The target is DSBA oxidoreductase from Trypanosoma.

Target sequence: MTKQVVVEVISDVTCPWCWVGKRSIEKAASEQDIPLELHWRPFQLYPEMQSPGPRVVDVLGKKFGSEVVRQWMQLPETIPLNRRSTASDLGLQFSLRGDARTFNTYNCHLLLTYFGERQRDYKLQSDLQEVLFRRTHQEGRNLGVLSELVEATKEVGITREEVQSILGDRDLQNFLDDVLRRTRLHPPRGFNGVPHFTFPNGQIISGSQNLCVFAEVLRKNV

Starting binder sequence: GPSNHIESPEQAAGLAELRRLLAEASRILDENDGADPAEKRRALRPTFERILAIYQKLAKKVNLVAFLDPEQKRTLAQAPFLFMHEQ

All structures and binding outcomes here are computational predictions, and none comes from an assay.

Is F48V/L76I in the binder predicted to be deleterious to binding? Yes, it is deleterious, so the starting design remains the parent sequence. Binder F48 rests against target F64 and W72, whereas the smaller valine holds no lasting contact. At binder position 76, isoleucine keeps target L75 but loses W72. Both substitutions uncover the same tryptophan, a plausible cause, though their effects cannot be separated.

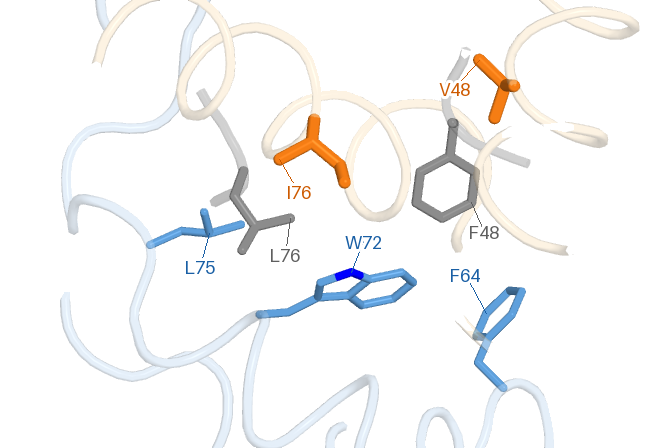
F48V/L76I beside target F64, W72 and L75, with old side chains in gray, new ones in orange and target residues in blue. Only one of the repeated predictions is pictured each time, with dashes for its possible hydrogen bonds; the text counts only contacts that most of the models share.

Does F83L hurt or help predicted binding? Neither, and the parent sequence stays. In helix 3, binder F83 makes a backbone hydrogen bond to target K63. Leucine instead lies against target F64 and W72, while binder F48 loses those same partners. One hydrophobic side chain seems to stand in for another.

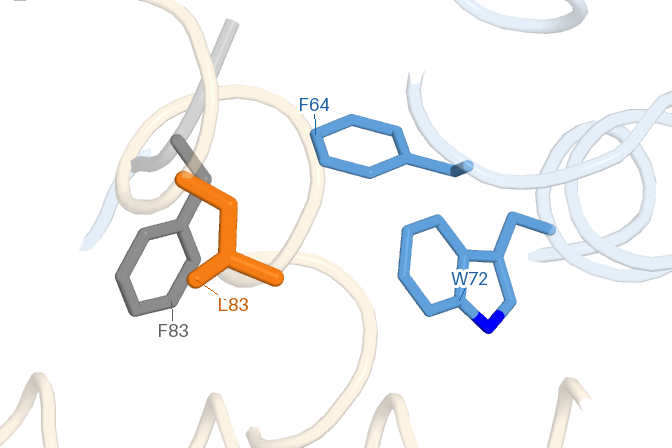
F83L with target F64 and W72.

Would D30R/L52Y make this a weaker binder in the model? Yes, a much weaker one, and the design is dropped. Binder D30 originally touches target R83, and binder L52 sits against target F64 and W72. The variant cannot be placed reliably, so its contacts are unknown. Arginine facing arginine could repel, or tyrosine could crowd the aromatic patch.

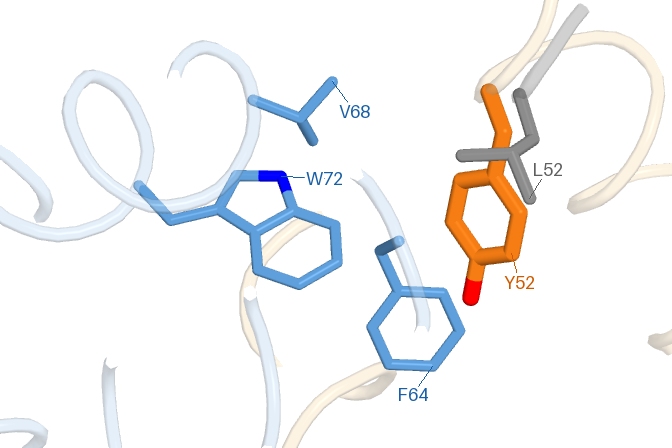
L52Y with target F64, V68 and W72.

Does D33R/A59Q/N63Y show enhanced predicted affinity over the parent sequence? No, it is greatly diminished, and the design is discarded. In the parent, binder D33 hydrogen-bonds to the backbone of target R83 and R84, binder A59 nestles against target E67 and V68, and binder N63 hydrogen-bonds to target Q74. No dependable arrangement emerges for the variant. Added positive charge near the arginines or added bulk at the other two sites could be responsible.

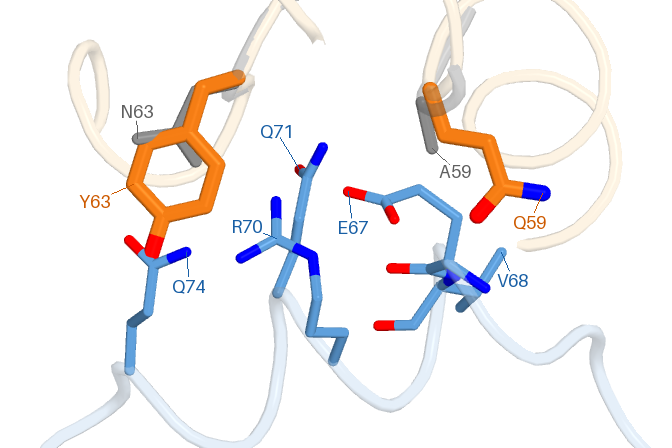
A59Q and N63Y with target E67, V68, Q71 and Q74, the variant overlaid on the earlier design's pose.

Does predicted binding rise after D36S/V65P/Q78E? Yes, it rises, and this design becomes the parent sequence. Binder Q78 only grazes target I79, but glutamate meets target P80 and N82 and forms a salt bridge with R83. In the binder's loops, proline at 65 keeps target Q71 and trades L75 for Q74, while position 36 stays marginal. Closer engagement of the target loop around R83 may help, but this design cannot apportion the credit.

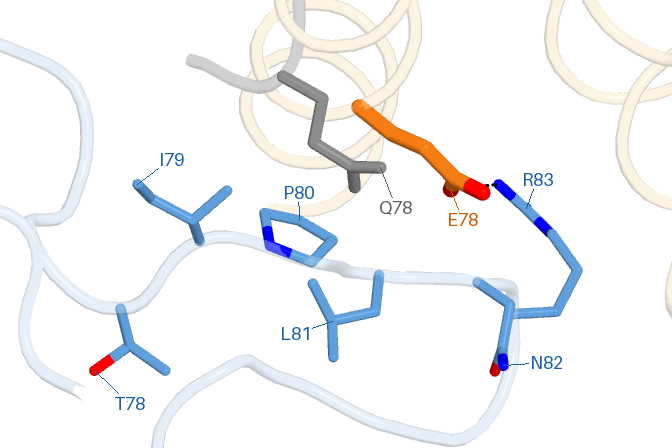
Q78E with target I79, P80, N82 and R83.

Is the A59L variant predicted to bind less well than the parent sequence? Yes, far less well, and alanine stays. In helix 2, binder A59 touches target E67 and hydrogen-bonds through its backbone to target Q71. Leucine maintains neither contact, and binder N63 loses its bond to target Q74. The site probably needs a small side chain to let the backbones approach.

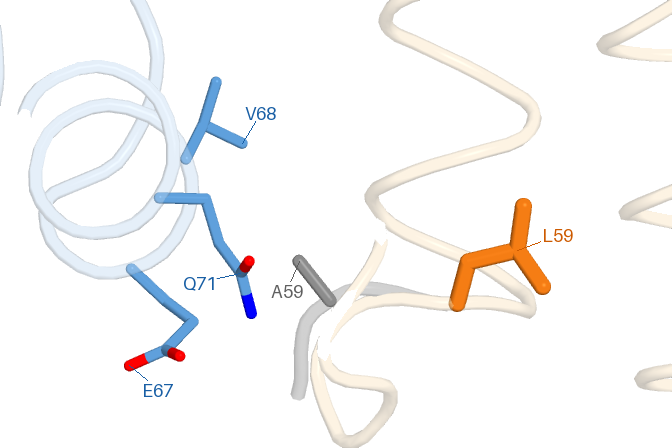
A59L with target E67, V68 and Q71.

Is D33H/K40H/Q56E deleterious to modelled binding? Yes, severely, and the parent sequence stands. Histidine at binder position 33 only brushes target R83, which aspartate contacts steadily. Glutamate at 56 keeps target V68 but loses glutamine's hydrogen bond to the target F64 backbone, consistent with a carboxylate's inability to donate one. Histidine at 40 improves on a marginal lysine, reaching target R84 and S85, yet that apparently cannot offset the losses.

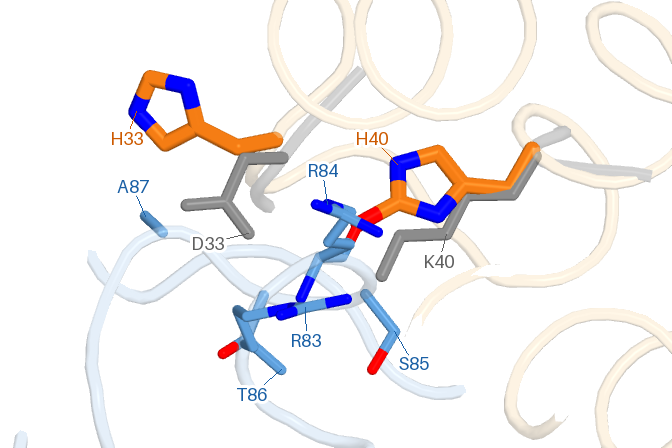
D33H and K40H with target R83, R84 and S85, the old binder overlaid on the new pose.

Does P80V help or hurt the binder's predicted grip on the target? It helps, and valine joins the parent sequence. Both proline and valine at this binder position touch target W72, so the local contacts do not explain the gain. Removing a proline may let helix 3 settle differently: binder F81 regains target F94, and binder Q87 gains a hydrogen bond to the target V194 backbone, although some contacts elsewhere lapse.

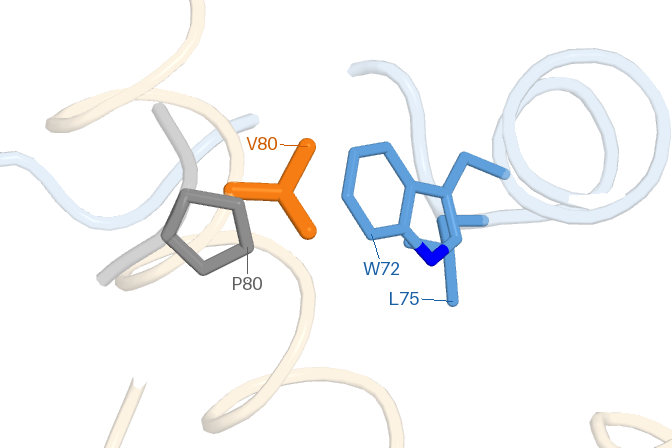
Binder substitution P80V with target W72 and L75.

Would E78Q leave the binder weaker in the prediction? Not weaker, just about equivalent, and glutamate is retained. Glutamine at binder position 78 still touches target P80 but exchanges the salt bridge with R83 for a hydrogen bond to the L81 backbone. The charge therefore appears dispensable in this parent, which cautions against crediting it alone for the earlier gain.

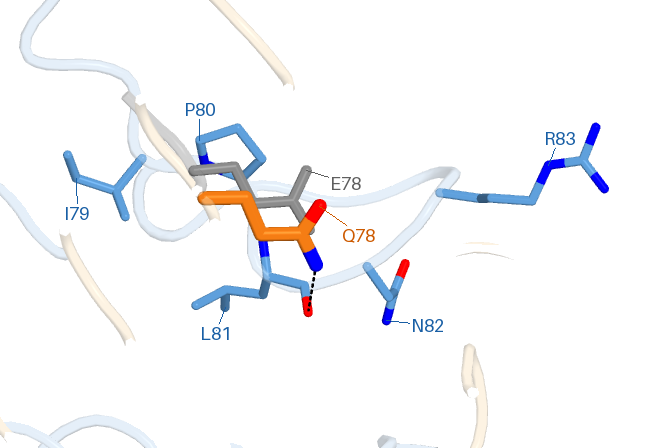
E78Q with target P80, L81 and R83.

Does Y55R enhance computed affinity over the parent sequence? No, it diminishes it sharply, and tyrosine stays. Binder Y55, in helix 2, spans target V68, Q71 and W72. Arginine keeps V68 and W72 but loses Q71, and binder L64 also loses its backbone hydrogen bond to that glutamine. A broad, rigid ring probably fills this largely nonpolar site better than a flexible, charged chain.

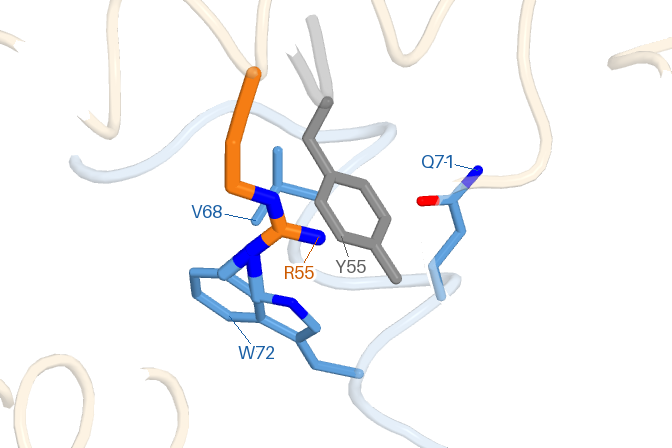
Y55R with target V68, Q71 and W72.

Does modelled binding rise when F83L is made in the current parent sequence? No, it falls, so phenylalanine remains. Either side chain merely skims target K63 and F64, leaving the direct contacts uninformative. Nearby, binder M84 loses target W72 and binder Q87 loses target V194, suggesting an indirect effect on the binder's C-terminal end. A substitution that is neutral in one background can be costly in another.

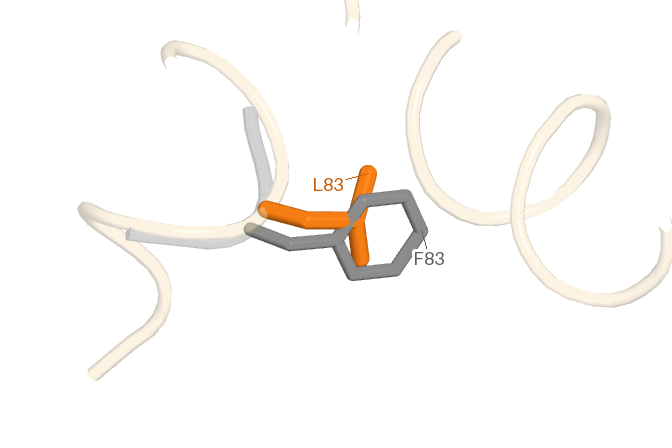
F83L, with no target residue near enough to be drawn.

Is K60R/A77N expected to bind less well than the parent sequence? No, it binds better in the model, and both substitutions are carried forward. Lysine and arginine at binder position 60 are equally peripheral to target E67. Binder A77 touches only target L75, whereas asparagine also reaches target P80 and hydrogen-bonds to the backbone of P76 and T78. A short amide suits exposed loop backbone and is the likelier contributor, though it is not tested alone.

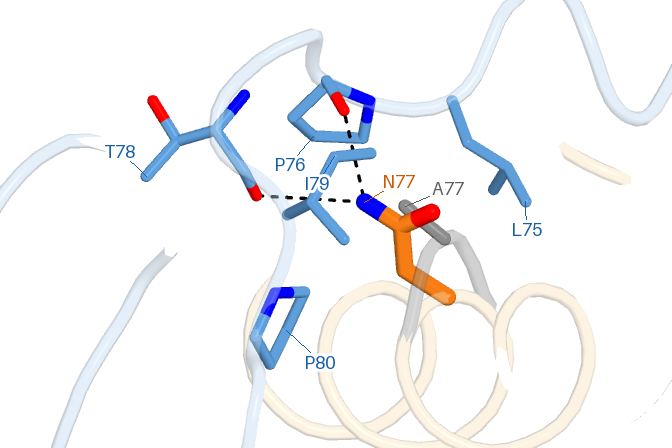
A77N with target L75, P76, T78 and P80.

Is F81I/L82G deleterious to predicted binding? Yes, strongly, and the design is set aside. Binder F81 fits among target W17, I79, L81 and F94, while isoleucine reaches only target P80. Binder L82 leans on target W17, which glycine hardly meets. Together the substitutions probably empty a hydrophobic pocket, and glycine may also loosen helix 3.

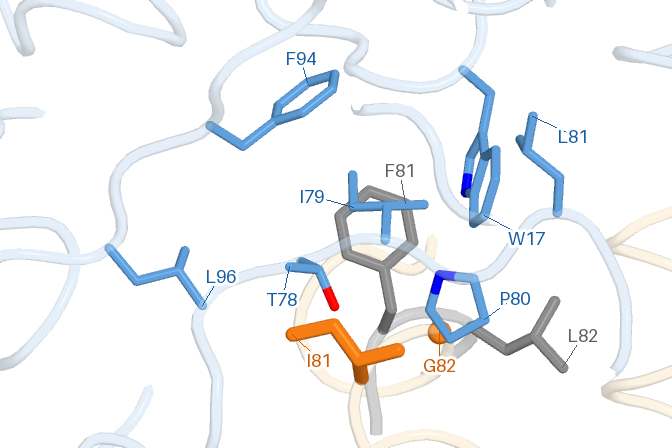
F81I/L82G with target W17, I79, P80, L81 and F94.

Does D33K/L64K/F81H hurt or help computed binding? It hurts badly, and the parent sequence is kept. The model finds no trustworthy placement for this design. In the parent, binder D33 bonds to the target R83 backbone, the backbone of binder L64 bonds to target Q71, and binder F81 occupies the hydrophobic pocket. Lysine beside an arginine and polar histidine in that pocket are both plausible liabilities, but the cause is unresolved.

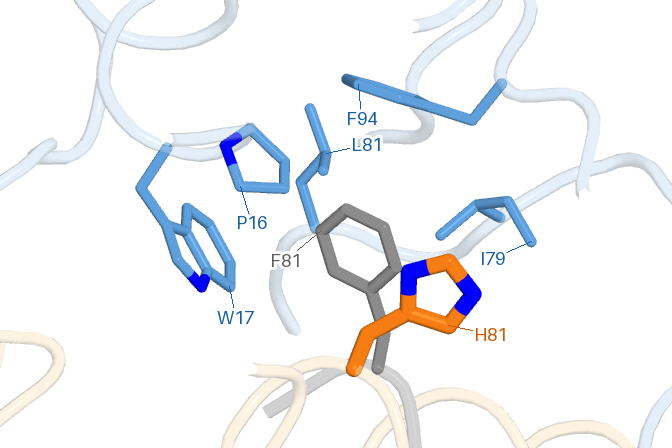
F81H with target W17, I79, L81 and F94, the variant overlaid on the earlier design's pose.

Would P2H/L29M/R74Y weaken the binder's predicted hold? Yes, greatly, and the design is not kept. Binder P2 touches target E67, and binder L29 touches target R83. Binder R74, despite the nearby like charge of R83, lies against target P80 and hydrogen-bonds to the N82 backbone. Tyrosine might fail to reproduce that bond, but without a reliable modelled complex no substitution can be singled out.

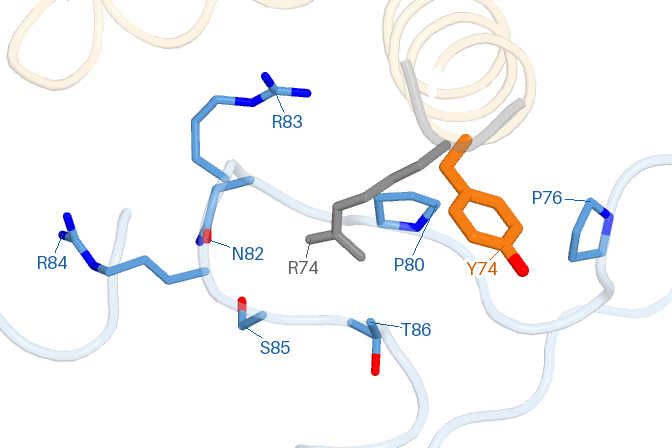
R74Y with target P80, N82 and R83, the variant overlaid on the earlier design's pose.

Does E71M show enhanced predicted affinity over the parent sequence? No, it is comparable, and glutamate stays. Neither side chain at this position in the binder's helix 3 holds a lasting target contact, which probably explains the tolerance. Binder R74 gains a hydrogen bond to the target S85 backbone without evident benefit.

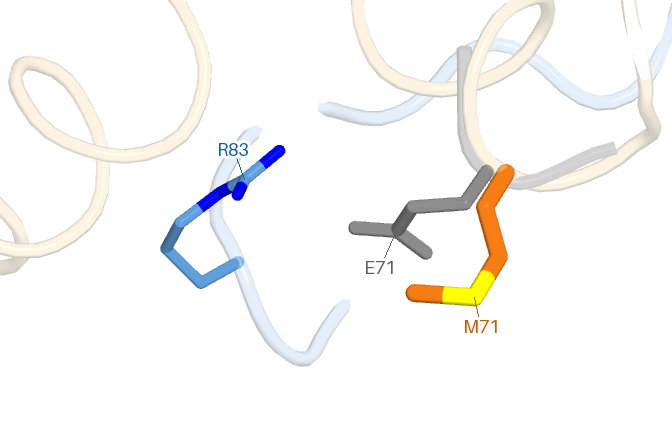
E71M with target R83.

The best design overall carries D36S/K60R/V65P/A77N/Q78E/P80V. It is predicted to bind far better than the starting design, with a confidently modelled interface.

Final binder sequence: GPSNHIESPEQAAGLAELRRLLAEASRILDENDGASPAEKRRALRPTFERILAIYQKLARKVNLPAFLDPEQKRTLNEAVFLFMHEQ

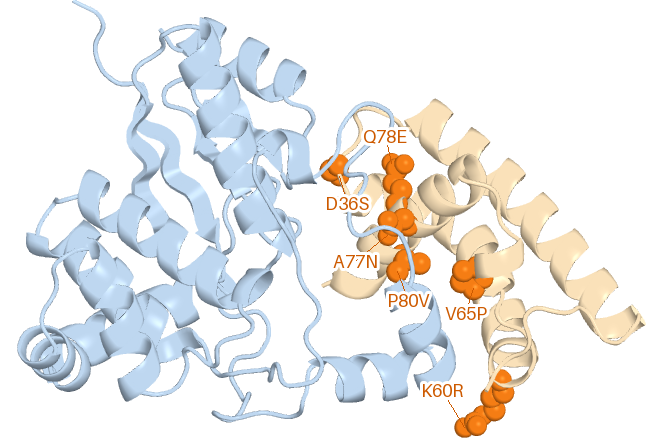
The whole final complex, with the target in pale blue, the binder in pale orange and side chains that differ from the start as orange spheres.

The predictions favor hydrophobic coverage of two target surfaces. Binder F48, L52, Y55, V80 and M84 gather around target W72 and its neighbours, with single substitutions supporting tyrosine over arginine at 55 and valine over proline at 80. Binder F81 fills the pocket of target W17, I79, L81 and F94, with binder L82 alongside.

They also favor a close polar fit. Binder position 59 does best small, where its backbone and those of binder V62 and L64 bond to target Q71. The target loop from P76 to R83 offers backbone partners for binder D33, R74 and N77, and binder position 78 accepts glutamate or glutamine.

The predictions argue against bulk at binder position 59, arginine at 55 and, once V80 is present, leucine at 83. With less certainty, because these substitutions come in combinations, they also disfavor shrinking the hydrophobic side chains at 48, 81 and 82, losing the hydrogen-bond donor at 56, and replacing the aspartates at 30 and 33 with basic residues facing target R83.